Nanobody mutations against a cyanobacterial DUF2493 protein

The target is a DUF2493 domain-containing protein from Cyanophyceae, possibly one domain of a longer chain, and the binder is a 122-residue nanobody. The structures and binding outcomes here are all predictions, with no affinity measurements behind them.

Target sequence: MLSIRTGMKVAIIGSRNYAKLHLVQKMVEVLPPGCILVSGGARGVDTIAEEAARSRGLTVQVFPAEWRKYGRGAGIRRNRDIIAHADVVLAFWNGMSPGTEHSIQLAKSLGKPVQVFQ

Starting nanobody: QVQLVESGGGSVQPGGSLRLSCVVSGYTFNNLVIGWFRQVPGKGLEWVSGIFQIGSVTYYADSVKGRFTISQDNAKNTVYLQMNSLKPEDTAMYYCAAQRLSSTRSREYDYWGKGTQVTVSS

Predicted structure:
């Protein structure tokens, strides 16, 4: 179980093809005032979360992947920065994508609270 | 039709504890966002705490953090608010409220209980 308070940095990560995007939107809509959304700017989960946060007037901090610099590893590198920056992690995972799985395990290994939604 | 029934209110001295219950029926429990609100007569509603996707994530207002704990029992379709270290300022009518996960209205709760009174006084 994960608790969220005013002012926390909340990371939203997820599978590119996560199906329940309405759940991502609702989660962001009910966040306490003053939370900061931390996201990666990817399509799907990230984009839905960022749009919902902006509509609510929450601060959004986007960590884009540096594809030109790091190629295929750019997403994983960027996700490490997101996880290190966040107070809590909400992961919207299809149960299969390796990138989201890696980020979940990293959050656990760093002692960051993480809740997984499938 | 979603129905919410609160219980557990009462009178306690400052520093005391109470546990409020909210029994939910008429809808799939896991598909609700449930919150506690309170109201002092003559003042507006104050959001106190919430629970998303039944226990996955919990939220607290600054005024109650560290003192109140929201939790749930899926088998009983019940949400609890454990209130510790109660202060006279916590005196209010406490309401359980719910919205469906499918709702498009941010932080607007469509279903309300009748409330349970909490009184904290010397």
């Amino acid at each position: 179980m994960l608790s969220i308070r005013t002012g926390m940095k909340v990371a939203i990560i997820g599978s590119r093809n996560y199906a329940k995007l309405h759940l991502v939107q609702k989660m962001v809509e009910v966040l306490p005032p003053g939370c900061i959304l931390v996201s990666g700017g990817a399509r799907g989960v990230d984009t839905i979360a960022e749009e919902a946060a902006r509509s609510r007037g929450l601060t959004v901090q986007v960590f884009p992947a540096e594809w030109r610099k790091y190629g295929r590893g750019a997403g994983i590198r960027r996700n490490r920065d997101i996880i290190a920056h966040a107070d809590v992690v909400l992961a919207f995972w299809n149960g299969m994508s390796p990138g989201t799985e890696h980020s979940i395990q990293l959050a656990k290994s760093l002692g960051k609270p993480v809740q997984v939604f499938q | 039709q979603v129905q919410l029934v609160e219980s557990g209110g009462g009178s306690v001295q400052p520093g005391g504890s109470l546990r409020l219950s909210c029994v939910v029926s008429g809808y799939t429990f896991n598909n609700l966002v449930i919150g506690w609100f309170r109201q002092v007569p003559g003042k507006g509603l104050e959001w106190v705490s919430g629970i998303f996707q039944i226990g996955s994530v919990t939220y607290y207002a600054d005024s109650v953090k560290g003192r109140f704990t929201i939790s749930q029992d899926n088998a009983k379709n019940t949400v609890y608010l454990q209130m510790n270290s109660l202060k006279p300022e916590d005196t209010a009518m406490y309401y359980c409220a719910a919205q469906r996960l499918s709702s498009t209205r941010s932080r607007e709760y469509d279903y309300w209980g009748k409330g349970t009174q909490v009184t904290v006084s010397s």

Numbering runs sequentially along each chain, without an antibody scheme. The target's site includes its N-terminal segment (M1 to T6), a helix and the following loop (H22 to P33), and strand residues Q115 and F117. The nanobody approaches mainly through CDR2 and CDR3. Each mutant is compared with the template, meaning the best design so far.

1. L101D, in CDR3, is predicted to impair binding. The leucine rests against target L23, whereas the aspartate leaves it and only grazes target K26. A nearby lysine might seem a good partner for an acid, but no salt bridge appears, so the likely cost is a lost hydrophobic contact. The starting design remains the template.

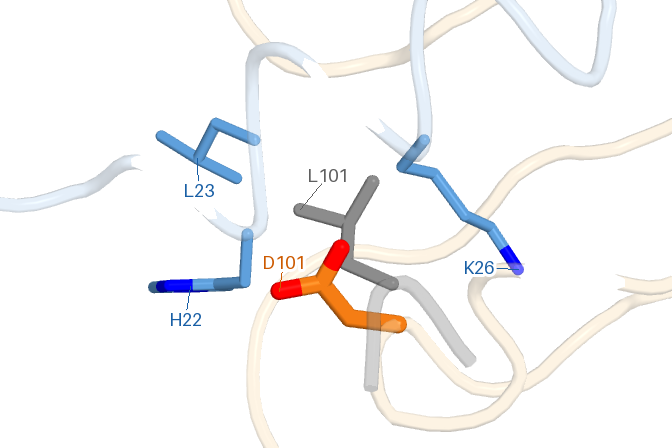
L101D near target H22, L23 and K26, with the old side chain in gray, the new one in orange and target residues in blue. Here and below, any dashes link polar atoms that lie close in one sampled model; the description keeps to bonds found in a majority of the models.

2. T58S, in CDR2, is predicted to improve binding. The threonine pairs its backbone with target L2 and I4, as neighboring β-strands do, while hydrogen bonding to target S3 and touching M1. Serine keeps these interactions, though a further hydrogen bond to the L2 backbone drops out. Nanobody W47, I51 and D62 gain contacts with target P32, M1 and T6, respectively, so removing the methyl may let the surrounding surface settle. T58S joins the template.

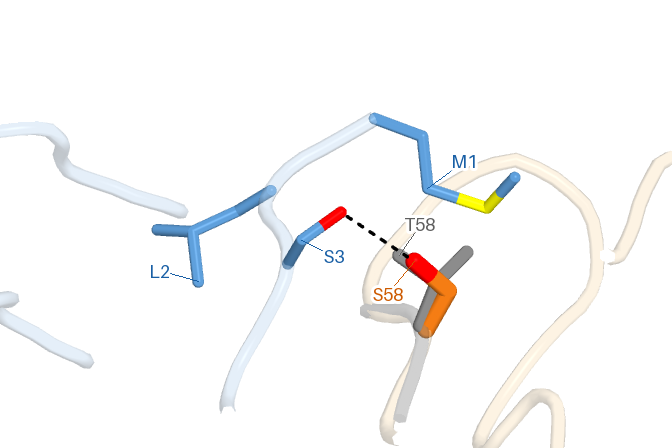
T58S beside target M1, L2 and S3.

3. Y59R+R100N is computed to be strongly unfavorable. In CDR2, Y59 lies against target I4, V30 and P32. Arginine keeps the latter two and hydrogen bonds to the V30 backbone, but leaves I4. In CDR3, N100 lacks the backbone hydrogen bond that R100 makes to target K26. Putting a charge on a hydrophobic patch is a plausible problem, although either mutation could contribute. Neither is kept.

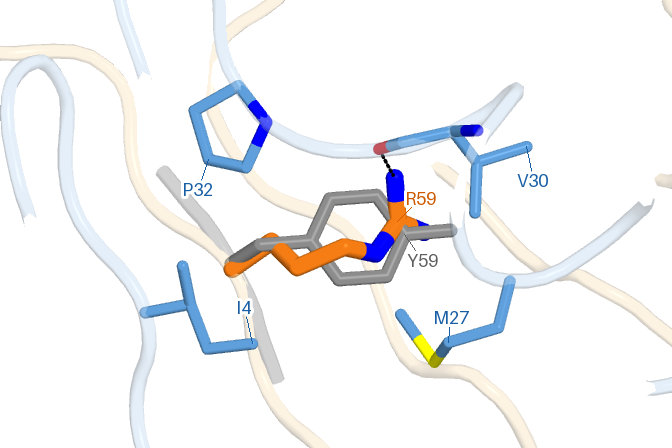
Y59R with target I4, M27, V30 and P32.

4. L101S is predicted to diminish binding. The template's leucine contacts target L23 and makes a backbone hydrogen bond to target H22, while serine merely brushes those residues and K26. Since a neutral polar residue also fares poorly here, missing nonpolar surface is a better explanation than charge alone. Leucine stays.

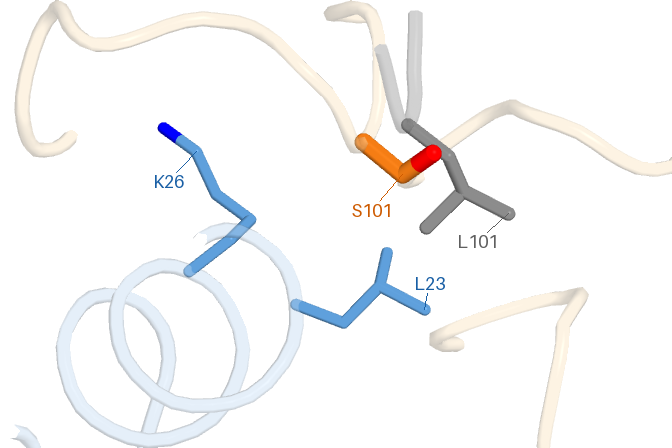
L101S near target L23 and K26.

5. S58Y is predicted to destabilize the complex. Tyrosine preserves the backbone pairing with target L2 and I4 and the contact with M1, but gives up the hydrogen bond to target S3. Nanobody I51 also loses touch with target M1. The rigid ring may fit awkwardly along this strand edge, and the template keeps serine.

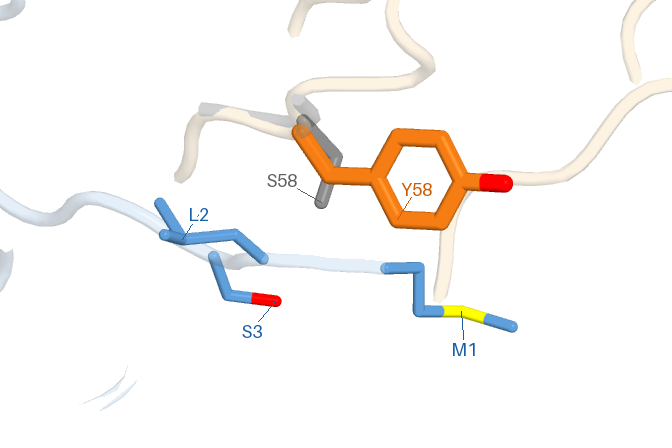
S58Y beside target M1, L2 and S3.

6. Y59M is predicted to boost binding. Methionine retains the tyrosine's contacts with target V30 and P32 and trades I4 for M27. Nanobody V33 gains contacts with target K26 and V30, and W47 reaches target P33. A flexible, nonpolar chain probably follows this hydrophobic surface better than a flat ring does, enough to offset the loss of a backbone hydrogen bond between nanobody S56 and target L2. The template now carries T58S+Y59M.

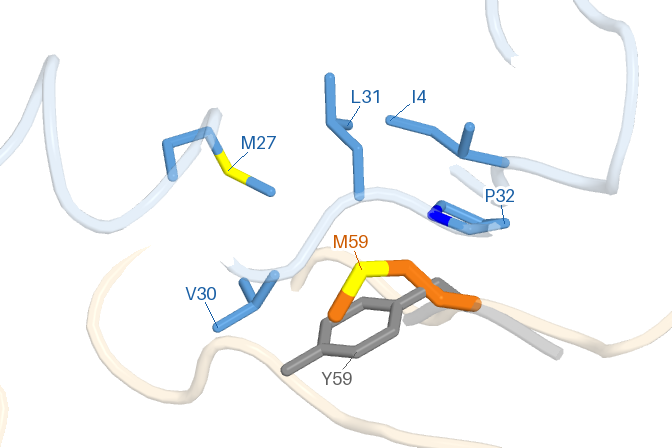
Y59M with target I4, M27, V30, L31 and P32.

7. V57I, in CDR2, leaves predicted binding essentially unchanged. Valine already touches target I4, M27 and Q115, and isoleucine extends this to L2 and F117. Meanwhile, nanobody M59 loses its contact with target M27. The larger residue may simply redistribute packing in a space that is already well filled. Valine is retained.

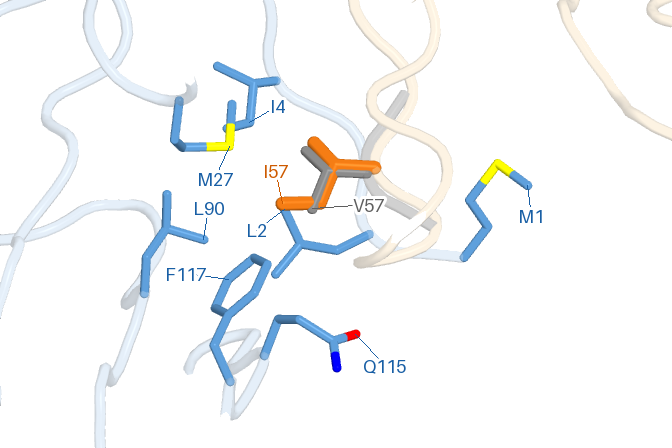
V57I among target M1, L2, I4, M27, L90, Q115 and F117.

8. Q53V+L101V is predicted to stabilize the complex. Neither glutamine nor valine at CDR2 position 53 makes a lasting target contact in this background. V101 keeps the leucine's contact with target L23 and adds K26, whose side chain has a nonpolar stem. Nanobody F52, V57 and T104 also pick up target L23, F117 and Q25, respectively. The direct change is at 101, but an indirect effect of V53 cannot be excluded. Both mutations enter the template.

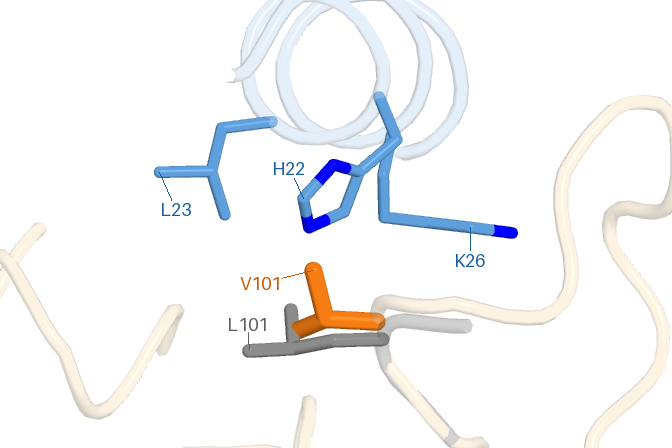
L101V near target H22, L23 and K26.

9. S58R+V101I is computed to be roughly neutral. R58 maintains the backbone pairing with target L2 and I4 and lies against M1 and S3, in place of serine's additional hydrogen bonds to L2 and S3. I101 touches target L23 and K26 just as valine does, though nanobody T104 and R105 lose their contacts with the helix. Unless the mutations offset each other, position 58 can accept a long, flexible residue, so size alone would not explain the tyrosine result. The template is unchanged.

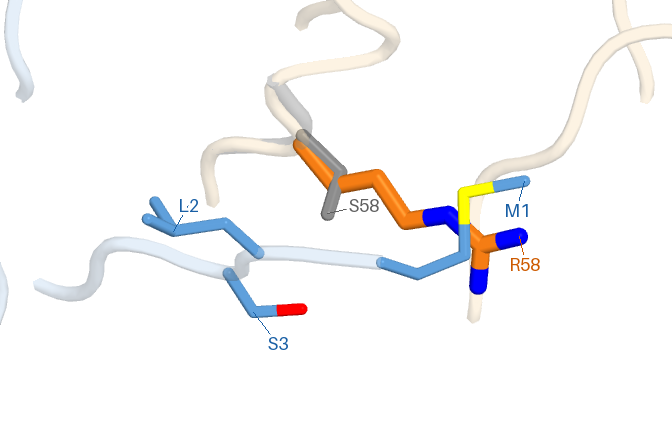
S58R beside target M1, L2 and S3.

10. G55Y, in CDR2, is computed to be unfavorable. Glycine only skims target Q115 and F117, whereas tyrosine presses against L23 and F117. However, nanobody F52 and I54 both lose target F117, and V57 loses Q115. The ring appears to displace existing contacts, and replacing glycine may also strain the turn. Glycine stays.

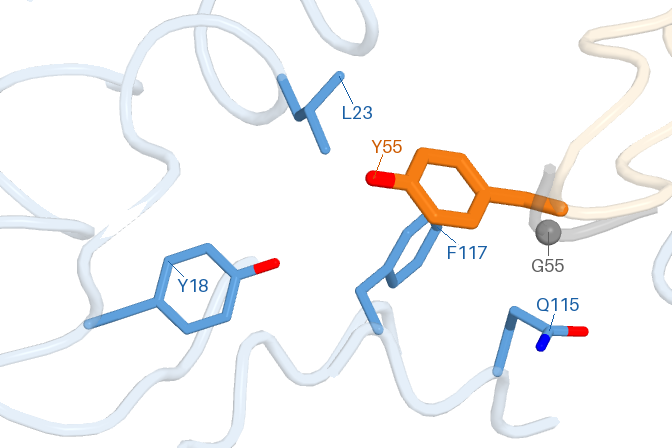
G55Y near target Y18, L23, Q115 and F117.

11. S103A, in CDR3, has no appreciable predicted effect. Both residues hydrogen bond to target K26 through their own backbone, which suggests that the serine hydroxyl is dispensable. The mutation is not carried forward.

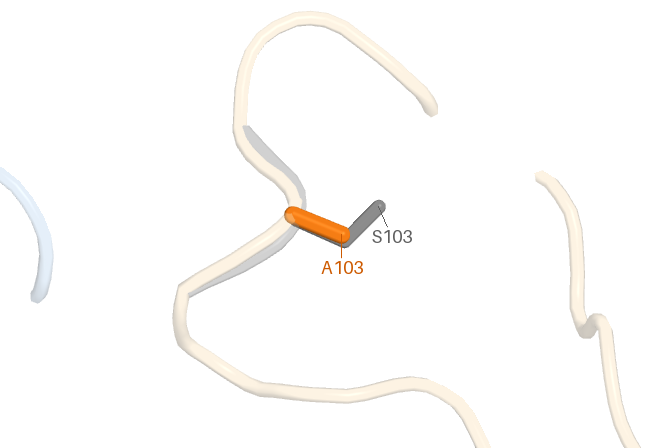
S103A, with no target residue close enough to be drawn.

12. With S56N+R105Y, predicted binding stays about level. In CDR2, asparagine touches target M1 as serine does. In CDR3, Y105 keeps the arginine's backbone hydrogen bond to target E29 and adds a contact with Q25. R105 forms no salt bridge with E29 in the template, which may be why its charge can go at no apparent cost. Neither mutation is adopted.

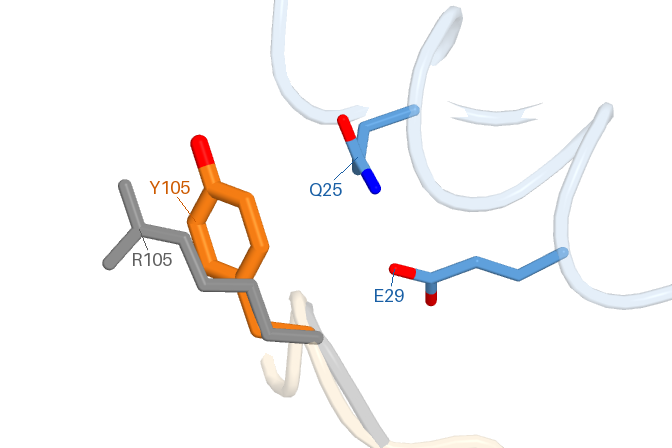
R105Y beside target Q25 and E29.

13. R100Y+R105Y also makes little difference to computed binding. Position 100 now only brushes target K26, whether it holds arginine or tyrosine. Y105 again adds target Q25 while keeping the backbone bond to E29. Elsewhere, nanobody D62 and R107 gain target T6 and E29, while I54 and V57 lose target F117, and these shifts may cancel. The template keeps both arginines.

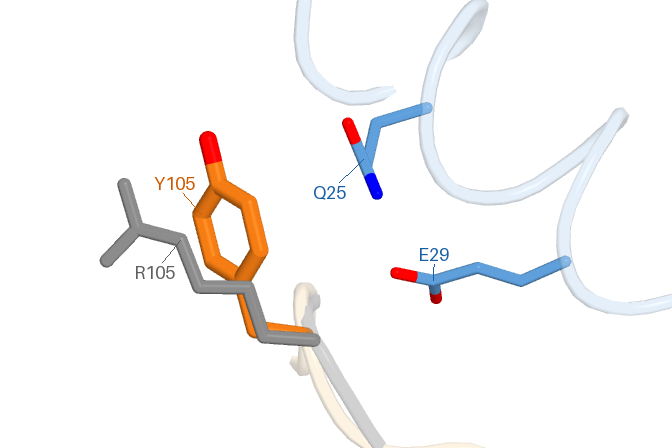
R105Y, from the R100Y+R105Y mutant, beside target Q25 and E29.

14. I54Y+T104D is predicted to bind about as well as the template. In CDR2, Y54 keeps the isoleucine's contact with target F117, adds L23 and hydrogen bonds to target K20. In CDR3, D104 gives up the threonine's contacts with target H22 and Q25. A gain in one loop could be masking a loss in the other, or both could be unimportant. The pair is not kept.

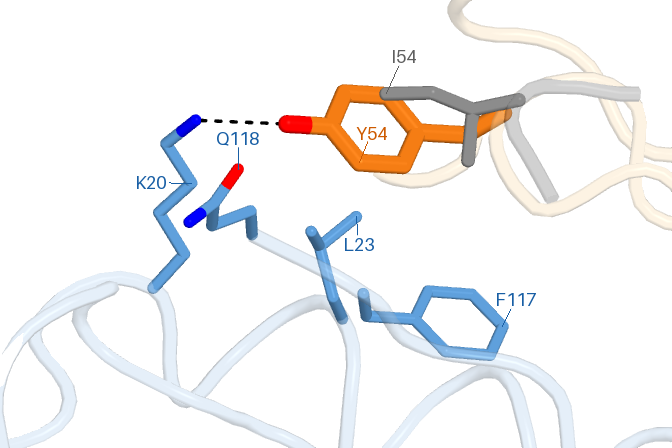
I54Y near target K20, L23, F117 and Q118.

15. V33Y+M59R is predicted to impair binding severely. In the template, V33 of CDR1 touches target K26 and V30, and M59 covers target M27, V30 and P32. The mutant yields no reliable bound arrangement, so its contacts cannot be interpreted. Both mutants containing R59 fare very badly, which casts suspicion on a charge there, but neither isolates it, and Y33 might crowd the helix. The template stands.

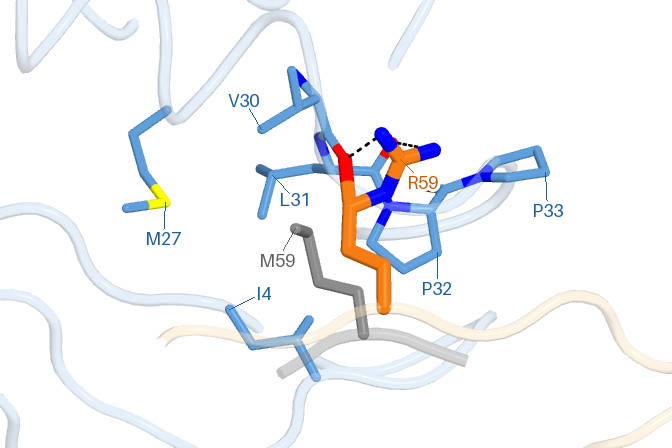
M59R with target I4, M27, V30, L31, P32 and P33.

16. F52Y, in CDR2, is computed to be about neutral. Phenylalanine spans target L23, K26, M27, V30 and F117. Tyrosine keeps K26, M27 and F117 and hydrogen bonds to the L23 backbone, but no longer packs against L23 or V30. The new bond plausibly just compensates for the lost packing. Phenylalanine stays.

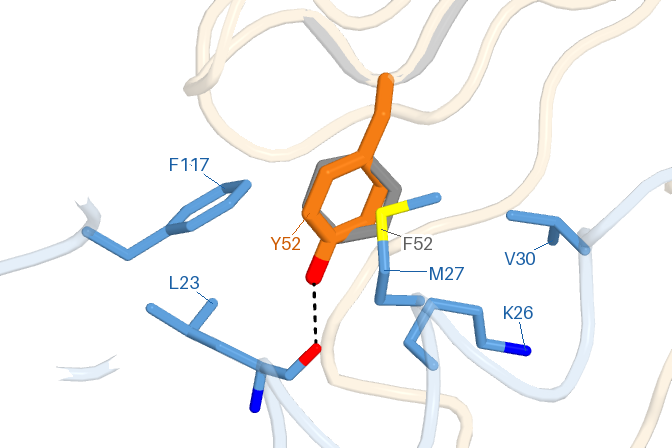
F52Y among target L23, K26, M27, V30 and F117.

The best design overall carries Q53V+T58S+Y59M+L101V. It is predicted to bind far better than the starting nanobody, and its interface is modelled with confidence.

Final nanobody: QVQLVESGGGSVQPGGSLRLSCVVSGYTFNNLVIGWFRQVPGKGLEWVSGIFVIGSVSMYADSVKGRFTISQDNAKNTVYLQMNSLKPEDTAMYYCAAQRVSSTRSREYDYWGKGTQVTVSS

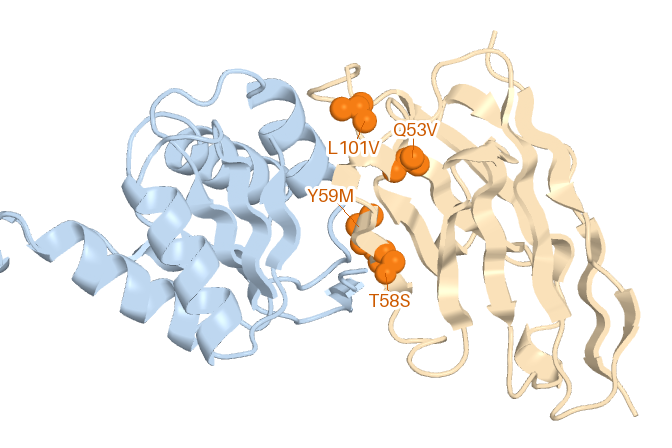
The final complex, with the target in pale blue, the nanobody in pale orange and side chains that differ from the start as orange spheres.

For this target, the predictions favor a binder that pairs its backbone with the N-terminal strand and covers the adjacent hydrophobic surface. Nanobody positions 58 and 60 provide the pairing at target L2 and I4, with serine preferred to threonine or tyrosine at 58. The packing across target I4, L23, M27, V30, P32 and F117 comes largely from an aromatic residue at 52, valine or isoleucine at 57, and methionine at 59, supported by V33 and W47. Position 101 favors an aliphatic side chain against target L23. Nanobody Q99 hydrogen bonds to target K26, while positions 103 and 105 engage the helix through their backbone and appear tolerant of side-chain changes.

The predictions argue against aspartate or serine at 101, tyrosine at 55 or 58, and probably arginine at 59. Added bulk is no advantage in itself here, since its new contacts often come at the expense of those a neighbor already makes.